User: What surface does this 64-residue minibinder cover? Its target is a TenA family transcriptional regulator from an unclassified Wolbachia, possibly a single domain of it.

Target sequence: MESFKFYIQQDALFLSDYIRTVLITASKVENCNNITPLIEVAQGAMAIMRVLYNHYFAVYSIDRGEKSLECFNFTNFLLSTSYNDTYEAITILYSCHFIYKVVIDSMKSKIKKNNRYKDWFDFYCGSLVGSGCIALESIVDEYCQKVGVNERSRMLELFGISAQFELDFWNSAYNVSKFNQVPEEH

Starting binder sequence: SFVLLIIEEIMPILRGEIPDDPEYKELEKRVEAAEGASREERLSILHDAFRLFRRYVRRRRRRR

A model of the two together, with the target as the first chain:
């Protein structure tokens, strides 16, 4: 399976649980002005998931499949953390958007016009321009200012853990395209 | 700002691993001015710090 085909399959599975994480966090924020932006983030993710299943799965002949280990670990981490204190939940959502933007930006100059997945990539770039990441940054800064030094240290730890899970998620698609089933026994 | 906290966490790791890298040295200068920088510049600093961190991890094989 090509890397992009595998990634699109796994992202659809990821989005289902990501949406739940966002909605759980939205239910917990104390400042009601932060509820609407989080609902909009969830709505955007639902729109993306619908387009993936209704259009791109057909266009690229993608099976629904099952979660990879990396997808399973990442989604379980997100869901588990979303039930902790709100400052933790918002941190992992911000990490998701920030790392995603970093990865997508790194790919923009590498995707050729004749790449068969270019249409999907342009869709993702258009869908993720701007508003969700700005809103999440504003909310995470609000919590960062309210909490004490121990909580801020925990936020930094969680950002790093979430970032690593997301990078492993992206790398699993890369590894599938390079994958040789030779074990790494030493 | 949370962005600044993340930058402050990453920079010592980069200094320990790639102190002589020209991109790191340029980034270090930008970080010195980060507290007074625009939101966009702070995010750009964080983006570049993270990119260097990924490059360092990719270049270094896992030690046994």
């Amino acid at each position: 399976m090509e890397s992009f085909k595998f990634y699109i399959q796994q992202d659809a599975l990821f989005l289902s649980d990501y949406i739940r994480t966002v909605l759980i966090t939205a239910s917990k924020v104390e400042n009601c002005n932060n509820i609407t932006p989080l609902i909009e983030v969830a709505q955007g993710a639902m729109a993306i998931m619908r387009v993936l299943y209704n259009h791109y799965f057909a266009v690229y002949s993608i099976d629904r499949g099952e979660k990879s280990l990396e997808c399973f670990n990442f989604t379980n981490f997100l869901l588990s953390t979303s039930y902790n204190d709100t400052y933790e939940a918002i941190t992992i959502l911000y990490s998701c958007h920030f790392i995603y933007k970093v990865v997508i930006d790194s790919m923009k100059s590498k995707i050729k016009k004749n790449n068969r997945y270019k249409d999907w990539f342009d869709f993702y770039c258009g869908s993720l321009v701007g508003s969700g990441c700005i809103a999440l940054e504003s909310i995470v800064d609000e919590y960062c200012q309210k909490v004490g030094v121990n909580e801020r240290s925990r936020m930094l730890e969680l950002f790093g853990i979430s970032a690593q899970f997301e990078l492993d998620f992206w790398n699993s698609a890369y590894n599938v395209s390079k994958f040789n089933q030779v074990p790494e026994e030493h | 700002s949370f962005v600044l906290l993340i930058i402050e966490e990453i920079m010592p790791i980069l200094r320990g691993e790639i102190p002589d890298d020209p991109e790191y040295k340029e980034l270090e200068k930008r970080v010195e001015a980060a507290e007074g920088a625009s939101r966009e510049e702070r995010l750009s600093i964080l983006h570049d710090a993270f990119r260097l961190f990924r490059r360092y991890v990719r270049r270094r094989r896992r030690r046994r």

Expert: It covers a helical surface where the target's nonpolar side chains, including Y94, F98, V102, M155, F159 and L167, lie alongside acidic E137 and D141. The binder meets it with its first and third helices. All structures here are computed, and so is every verdict on binding; nothing is measured. Each step is compared with the baseline, the best design up to that point.

User: Is predicted binding diminished in the binder variant with F2Q and L46F?

Expert: Yes, diminished. In the starting design, binder F2 nestles among target T91, Y94, V140, C144, M155, L156 and F159, while binder L46 rests against target F98. Polar glutamine seems a poor fit for that largely nonpolar pocket, but the variant cannot be placed reliably, and neither substitution is tested alone.

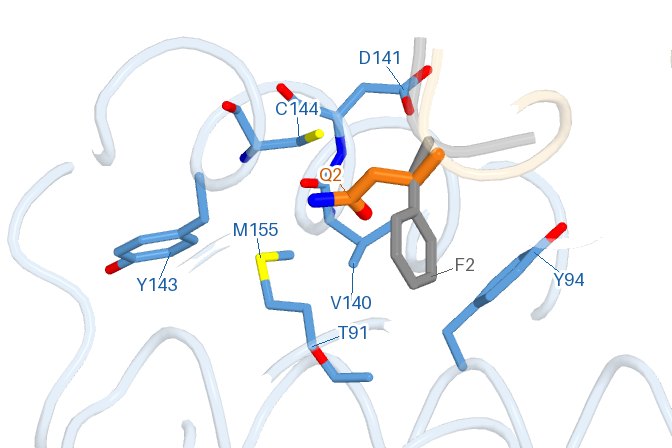
F2Q, laid onto the earlier design's pose near target Y94, V140 and M155, with the old side chain gray, the new one orange and target residues blue. Dashes in these pictures mark polar contacts in a single prediction; a bond that most other predictions lack is treated as absent in the text.

User: Does the variant with S1A, L46K and R54A bind more tightly than the baseline in the model?

Expert: No; predicted binding is weaker. Binder S1 only grazes target D141, whereas L46 and R54 lean on target F98 and L167. Lysine may bring an unwelcome charge toward F98, and alanine has little reach. With no dependable model of the new complex, these remain guesses.

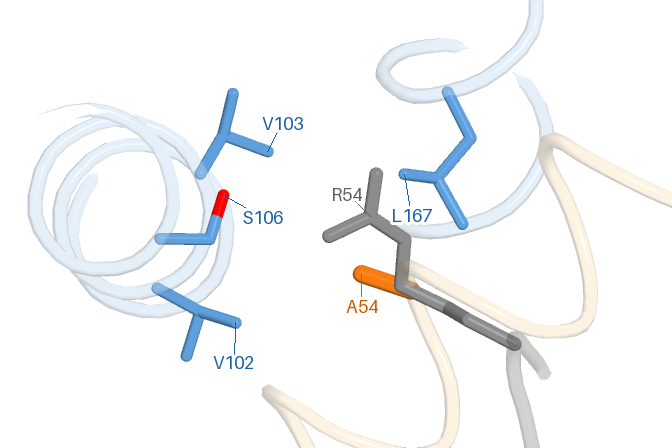
R54A beside target V102, V103, S106 and L167.

User: Gain, loss or no change from F2L, L43E and F50Q?

Expert: A predicted loss, again with an uncertain placement. The binder gives up the ring in the position 2 pocket and another that lies against target I99, V102 and L167. Binder L43 adjoins target E137, so a glutamate there could also be repelled. The starting design remains the baseline.

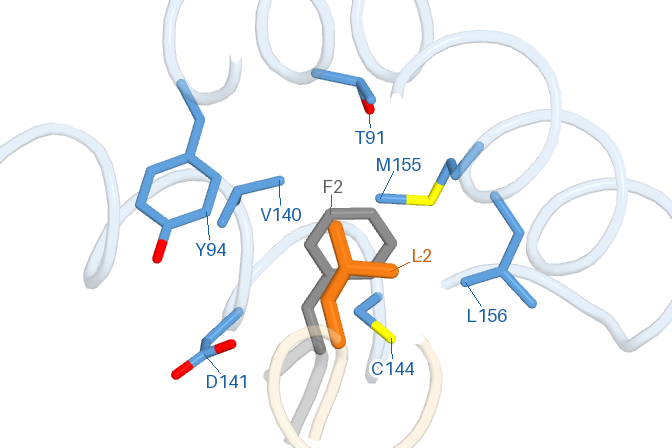
F2L, laid onto the earlier design's pose near target Y94, V140 and M155.

User: Is computed binding diminished by E9R and L43R?

Expert: No; it is predicted to be greatly enhanced. Binder R43 forms a salt bridge with target E137, where leucine offers no complementary charge. Binder R9 settles against target L156, which glutamate only brushes. Elsewhere, binder R39 gains a salt bridge to target D141, H47 hydrogen-bonds to target D105, and F50 trades target L167 for F98.

Matching the acidic patch is a plausible explanation, though the credit belongs to the pair. Both substitutions enter the baseline.

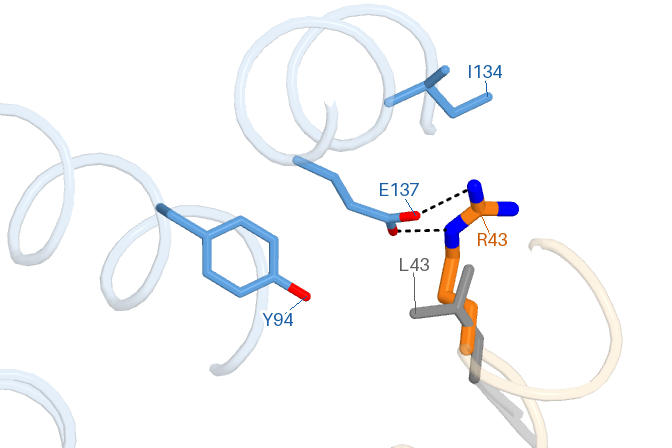
L43R with target Y94, I134 and E137.

User: With F2I, R39T and R54M, is the binder expected to hold more tightly than this baseline?

Expert: No; predicted binding is weaker. Binder I2 touches only target V140 and D141, leaving most of the pocket behind. T39 loses arginine's salt bridges to target E137 and D141. M54 keeps target V103 and L167 and adds V102, but drops a hydrogen bond to S106. The underfilled pocket is a likely contributor.

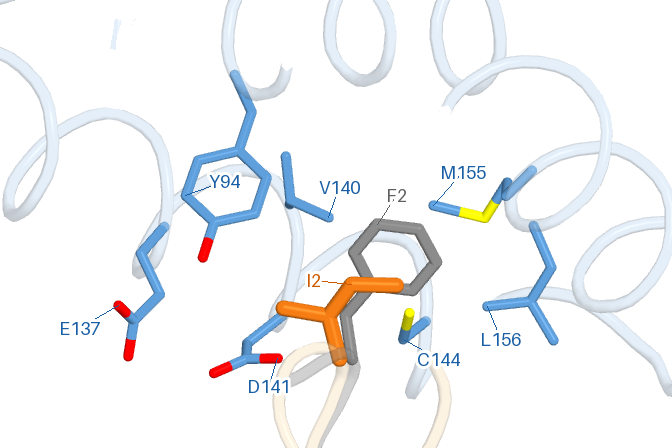
F2I among target Y94, V140, D141 and M155.

User: Gain, loss or no change from R54L?

Expert: A predicted gain, and L54 joins the baseline. Leucine keeps the contact with target L167 but gives up V103 and the hydrogen bond to S106. Binder R61 also loses a salt bridge to target D168. A nonpolar side chain is a natural neighbor for L167, yet these contact changes do not themselves explain the improvement.

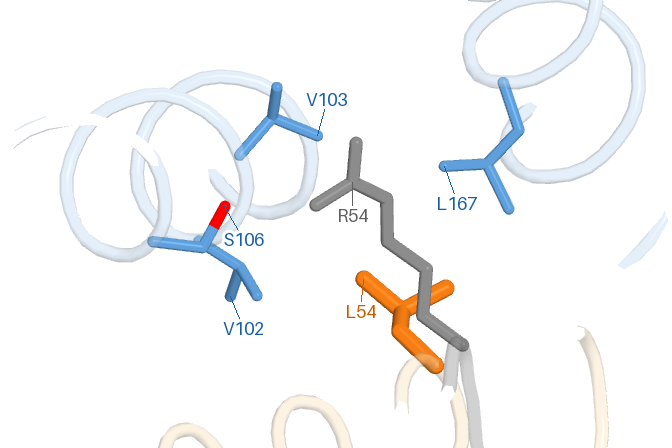
R54L near target V102, V103, S106 and L167.

User: Do F2V, R43K and R61G together diminish predicted binding?

Expert: Yes, greatly, and no trustworthy arrangement of the complex emerges. Valine is much smaller than the ring it replaces in the pocket. Lysine keeps the charge of binder R43 but may pair differently with target E137, while R61 has no persistent target contact to lose. The baseline stays.

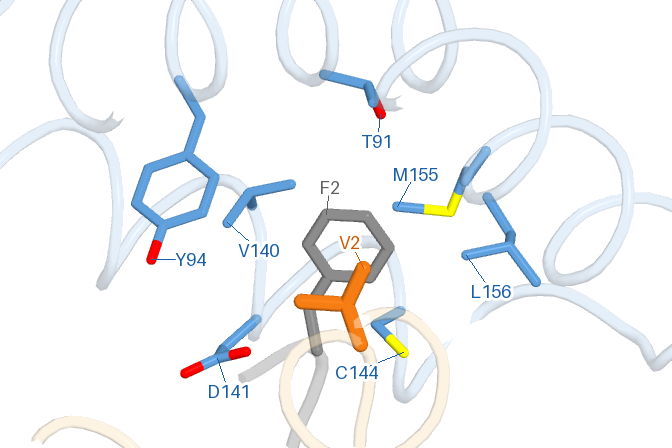
F2V near target T91, Y94, V140 and M155.

User: Does the variant carrying F50V, L54E and R58N bind more tightly in the prediction?

Expert: No, predicted binding is essentially unchanged, so it is not adopted. Binder V50 retains target I99 and V102 but loses F98 and F159. E54 still lies against target L167, and N58 hydrogen-bonds to target Q164, where arginine merely skims N171. New contacts may offset lost ones. In this combination, at least, position 50 can do without a ring and position 54 tolerates a charge.

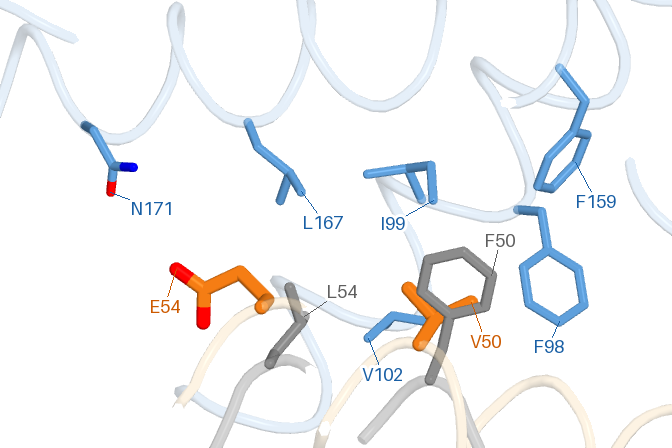
F50V and L54E with target F98, I99, V102, F159 and L167.

User: Gain, loss or no change from S1L, F2L and F50Y?

Expert: A large predicted loss. Binder L2 keeps target V140, C144 and M155 but misses T91, Y94, L156 and F159. Y50 exchanges target F98 for A163, and L1 adds a backbone hydrogen bond to target D141. Leucine's incomplete filling of the pocket may be responsible, although the new hydroxyl at position 50 could also be costly among nonpolar neighbors.

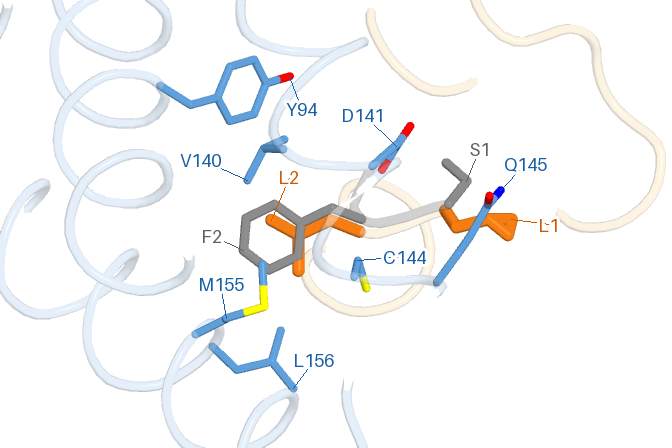
F2L and S1L near target Y94, V140, D141, C144 and M155.

User: Is modelled binding diminished in the S1Q, L5E and H47L variant?

Expert: Yes, sharply diminished in the model. Binder L47 contacts target F98 and K101 instead of V102 and D105, and its side chain cannot supply histidine's hydrogen bond to D105. E5 keeps target L156 but loses R152, despite their opposite charges. Q1 gains a backbone hydrogen bond to target D141. The changes at 5 and 47 are both plausible causes.

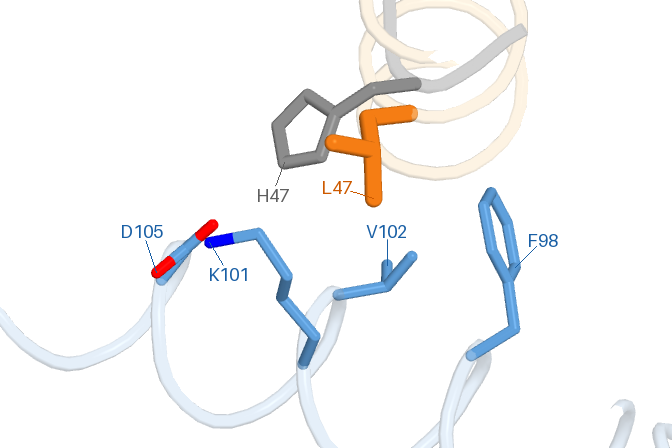
H47L among target F98, K101, V102 and D105.

User: Does R9Y give tighter predicted binding than the baseline?

Expert: No, predicted binding is about the same, and R9 stays. In this baseline the arginine has no steady partner on the target. Tyrosine reaches target L156, but binder F2 loses its own contact with that residue. Position 9 appears not to need a positive charge.

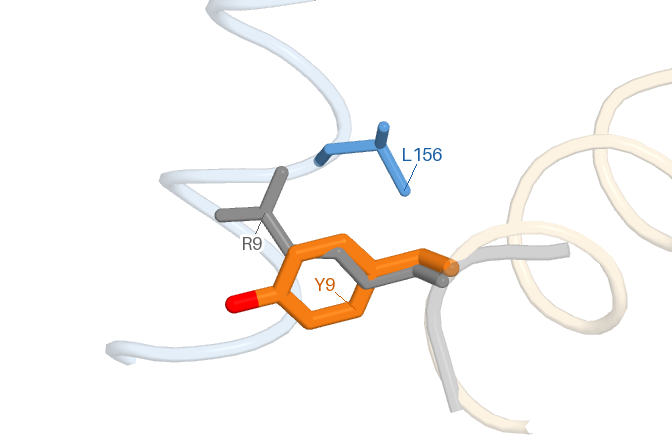
R9Y beside target L156.

User: Gain, loss or no change from R39Y, F50L and L54N?

Expert: A predicted loss. Binder Y39 touches target E137 and hydrogen-bonds to D141, replacing salt bridges to both. L50 holds target F98 and F159 but lets go of I99 and V102, while N54 stays against L167. Since the tolerated V50 variant keeps I99 and V102, their loss may matter, but this step cannot isolate it.

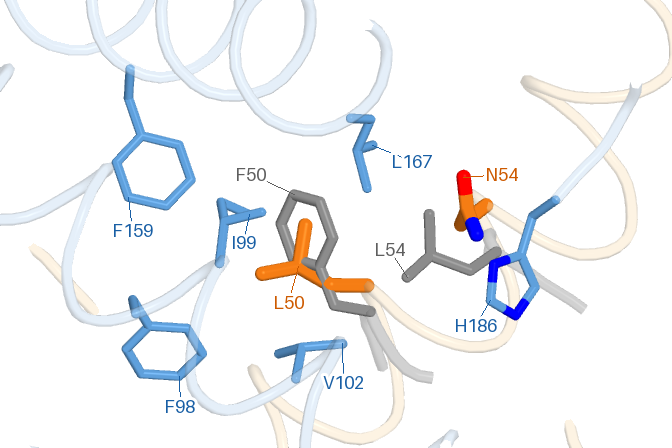
F50L and L54N with target F98, I99, V102, F159 and L167.

User: Is computed binding diminished in the I6A variant?

Expert: No, it is predicted to be essentially undiminished, though the baseline keeps I6. Isoleucine contacts target F159, whereas alanine only brushes L156. Binder F2 loses target T91, and binder F53 picks up target L167. The bulk at position 6 seems dispensable, perhaps because binder F2 and F50 also cover F159.

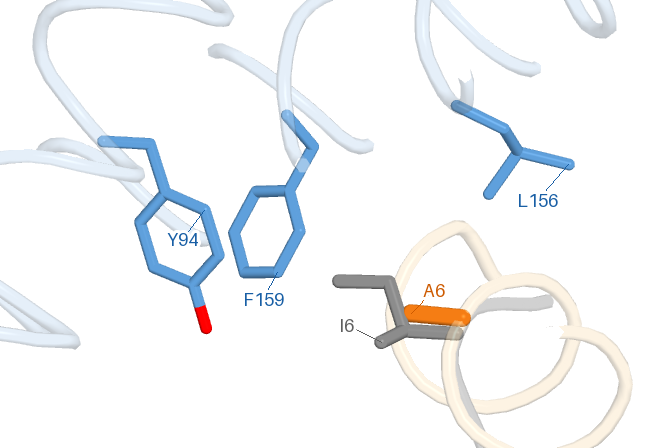
I6A near target Y94, L156 and F159.

User: Is the V3I and R39V variant expected to bind more tightly?

Expert: No, predicted binding hardly moves, and neither substitution is kept. Binder I3 meets target E137 just as valine does. V39 forfeits the salt bridges to target E137 and D141, while binder R61 gains one to target D168. The bridges from position 39 look expendable, possibly because binder R43 still pairs with E137.

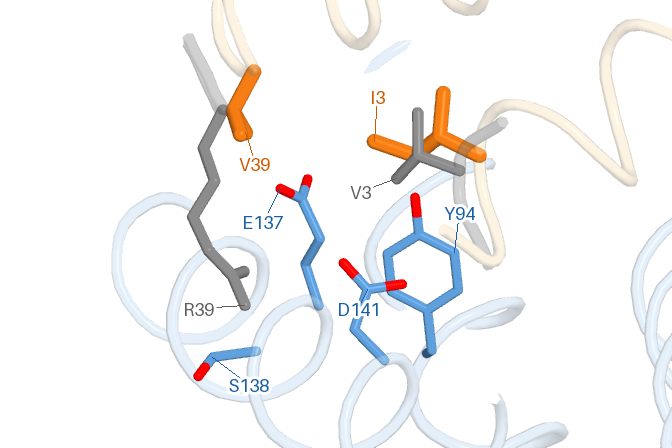
V3I and R39V near target Y94, E137, S138 and D141.

User: Gain, loss or no change from F2V alone?

Expert: A large predicted loss. Binder V2 preserves the backbone hydrogen bond to target D141, but of the pocket lining it reaches only V140. Because this substitution stands alone, it ties the loss to position 2 and suggests that the backbone bond cannot make up for an underfilled pocket. F2 stays.

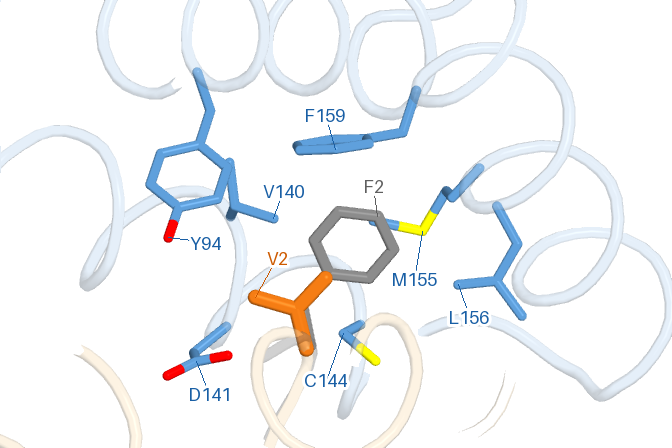
F2V among target Y94, V140, D141, M155 and F159.

User: Do F2Y, R43T and L46T diminish binding in the model?

Expert: Yes, predicted binding falls steeply. Binder Y2 keeps the pocket contacts except target T91 and adds a hydrogen bond to the backbone of target M155. T43 hydrogen-bonds to target E137 in place of a salt bridge, and binder R39 loses its bridge to E137 too. T46 still touches target F98. Leaving E137 without a charged partner may hurt, as may burying a hydroxyl, so tyrosine cannot be judged separately.

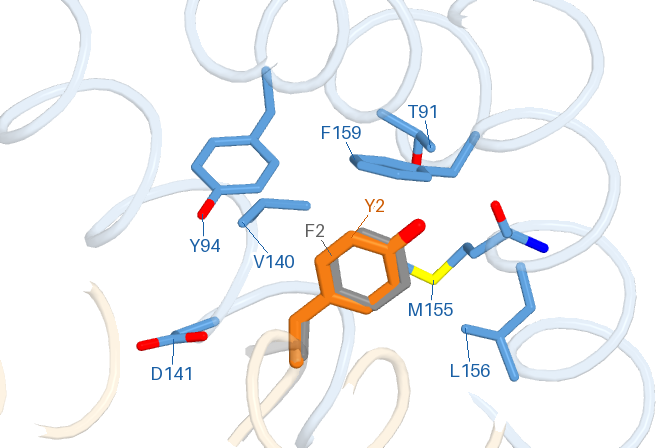
F2Y among target T91, Y94, V140, M155 and F159.

User: Do R39K, L54I and R62P give tighter computed binding than the baseline?

Expert: Yes, the variant is predicted to bind more tightly, and all three enter the baseline. Binder K39 only grazes target E137, giving up arginine's salt bridges. I54 contacts target L167 as leucine does, and position 62 has no lasting target contact before or after. The contacts leave this gain unexplained.

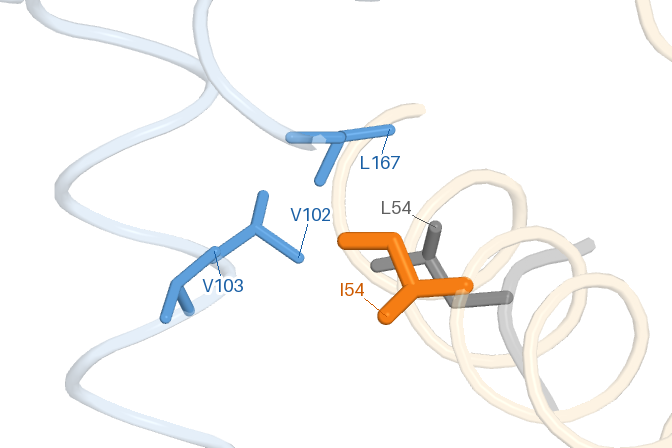
L54I near target V102, V103 and L167.

User: Gain, loss or no change from L5E and I54L?

Expert: A predicted loss, so L5 and I54 stay. Binder E5 again keeps target L156 and loses R152. L54 adds target V102 and V103 to L167, yet the broader contact brings no net benefit. Both variants with L5E fare poorly, which casts suspicion on that glutamate, although a preference for isoleucine at 54 could contribute here.

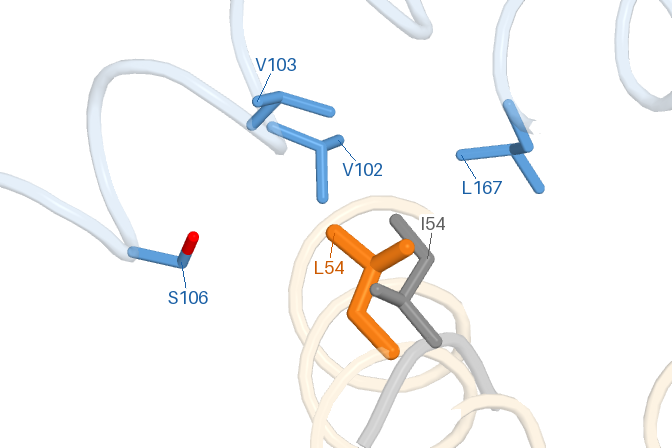
I54L near target V102, V103, S106 and L167.

User: Which design is best overall?

Expert: The one carrying E9R, R39K, L43R, R54I and R62P. It is predicted to bind far better than the starting design, and its interface is modelled with confidence.

Final binder sequence: SFVLLIIERIMPILRGEIPDDPEYKELEKRVEAAEGASKEERRSILHDAFRLFIRYVRRRRPRR

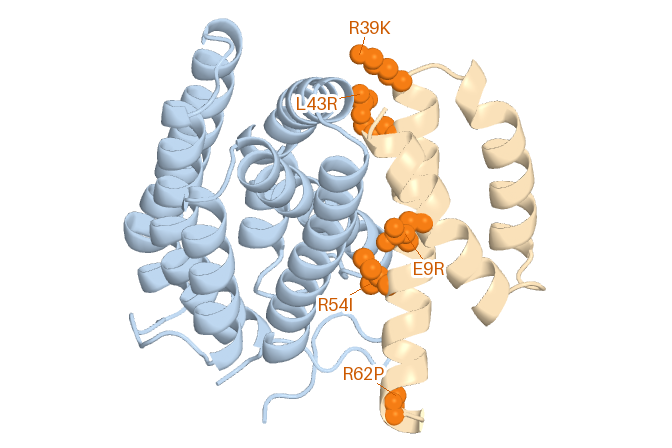
The whole final complex, with the target pale blue, the binder pale orange and the side chains that differ from the start as orange spheres.

User: What does this target want from a binder?

Expert: Most clearly, the predictions favor phenylalanine at binder position 2, filling the pocket around target Y94, V140, M155 and F159. Every variant that replaces it fares worse, though only valine is tested alone.

On evidence from combined substitutions, they also favor arginine at 43 to pair with target E137, histidine at 47 to hydrogen-bond with D105, and leucines at 5 and 46 against target R152 and L156 and against F98, respectively. Position 50 seems to suit a nonpolar side chain that reaches target I99 and V102. At 54, beside target L167, leucine beats arginine and the best design has isoleucine. Positions 6, 9 and 39 appear more forgiving.

The predictions argue against a smaller side chain at 2 and, more tentatively, against glutamate at 5 or leaving target E137 without a positive partner.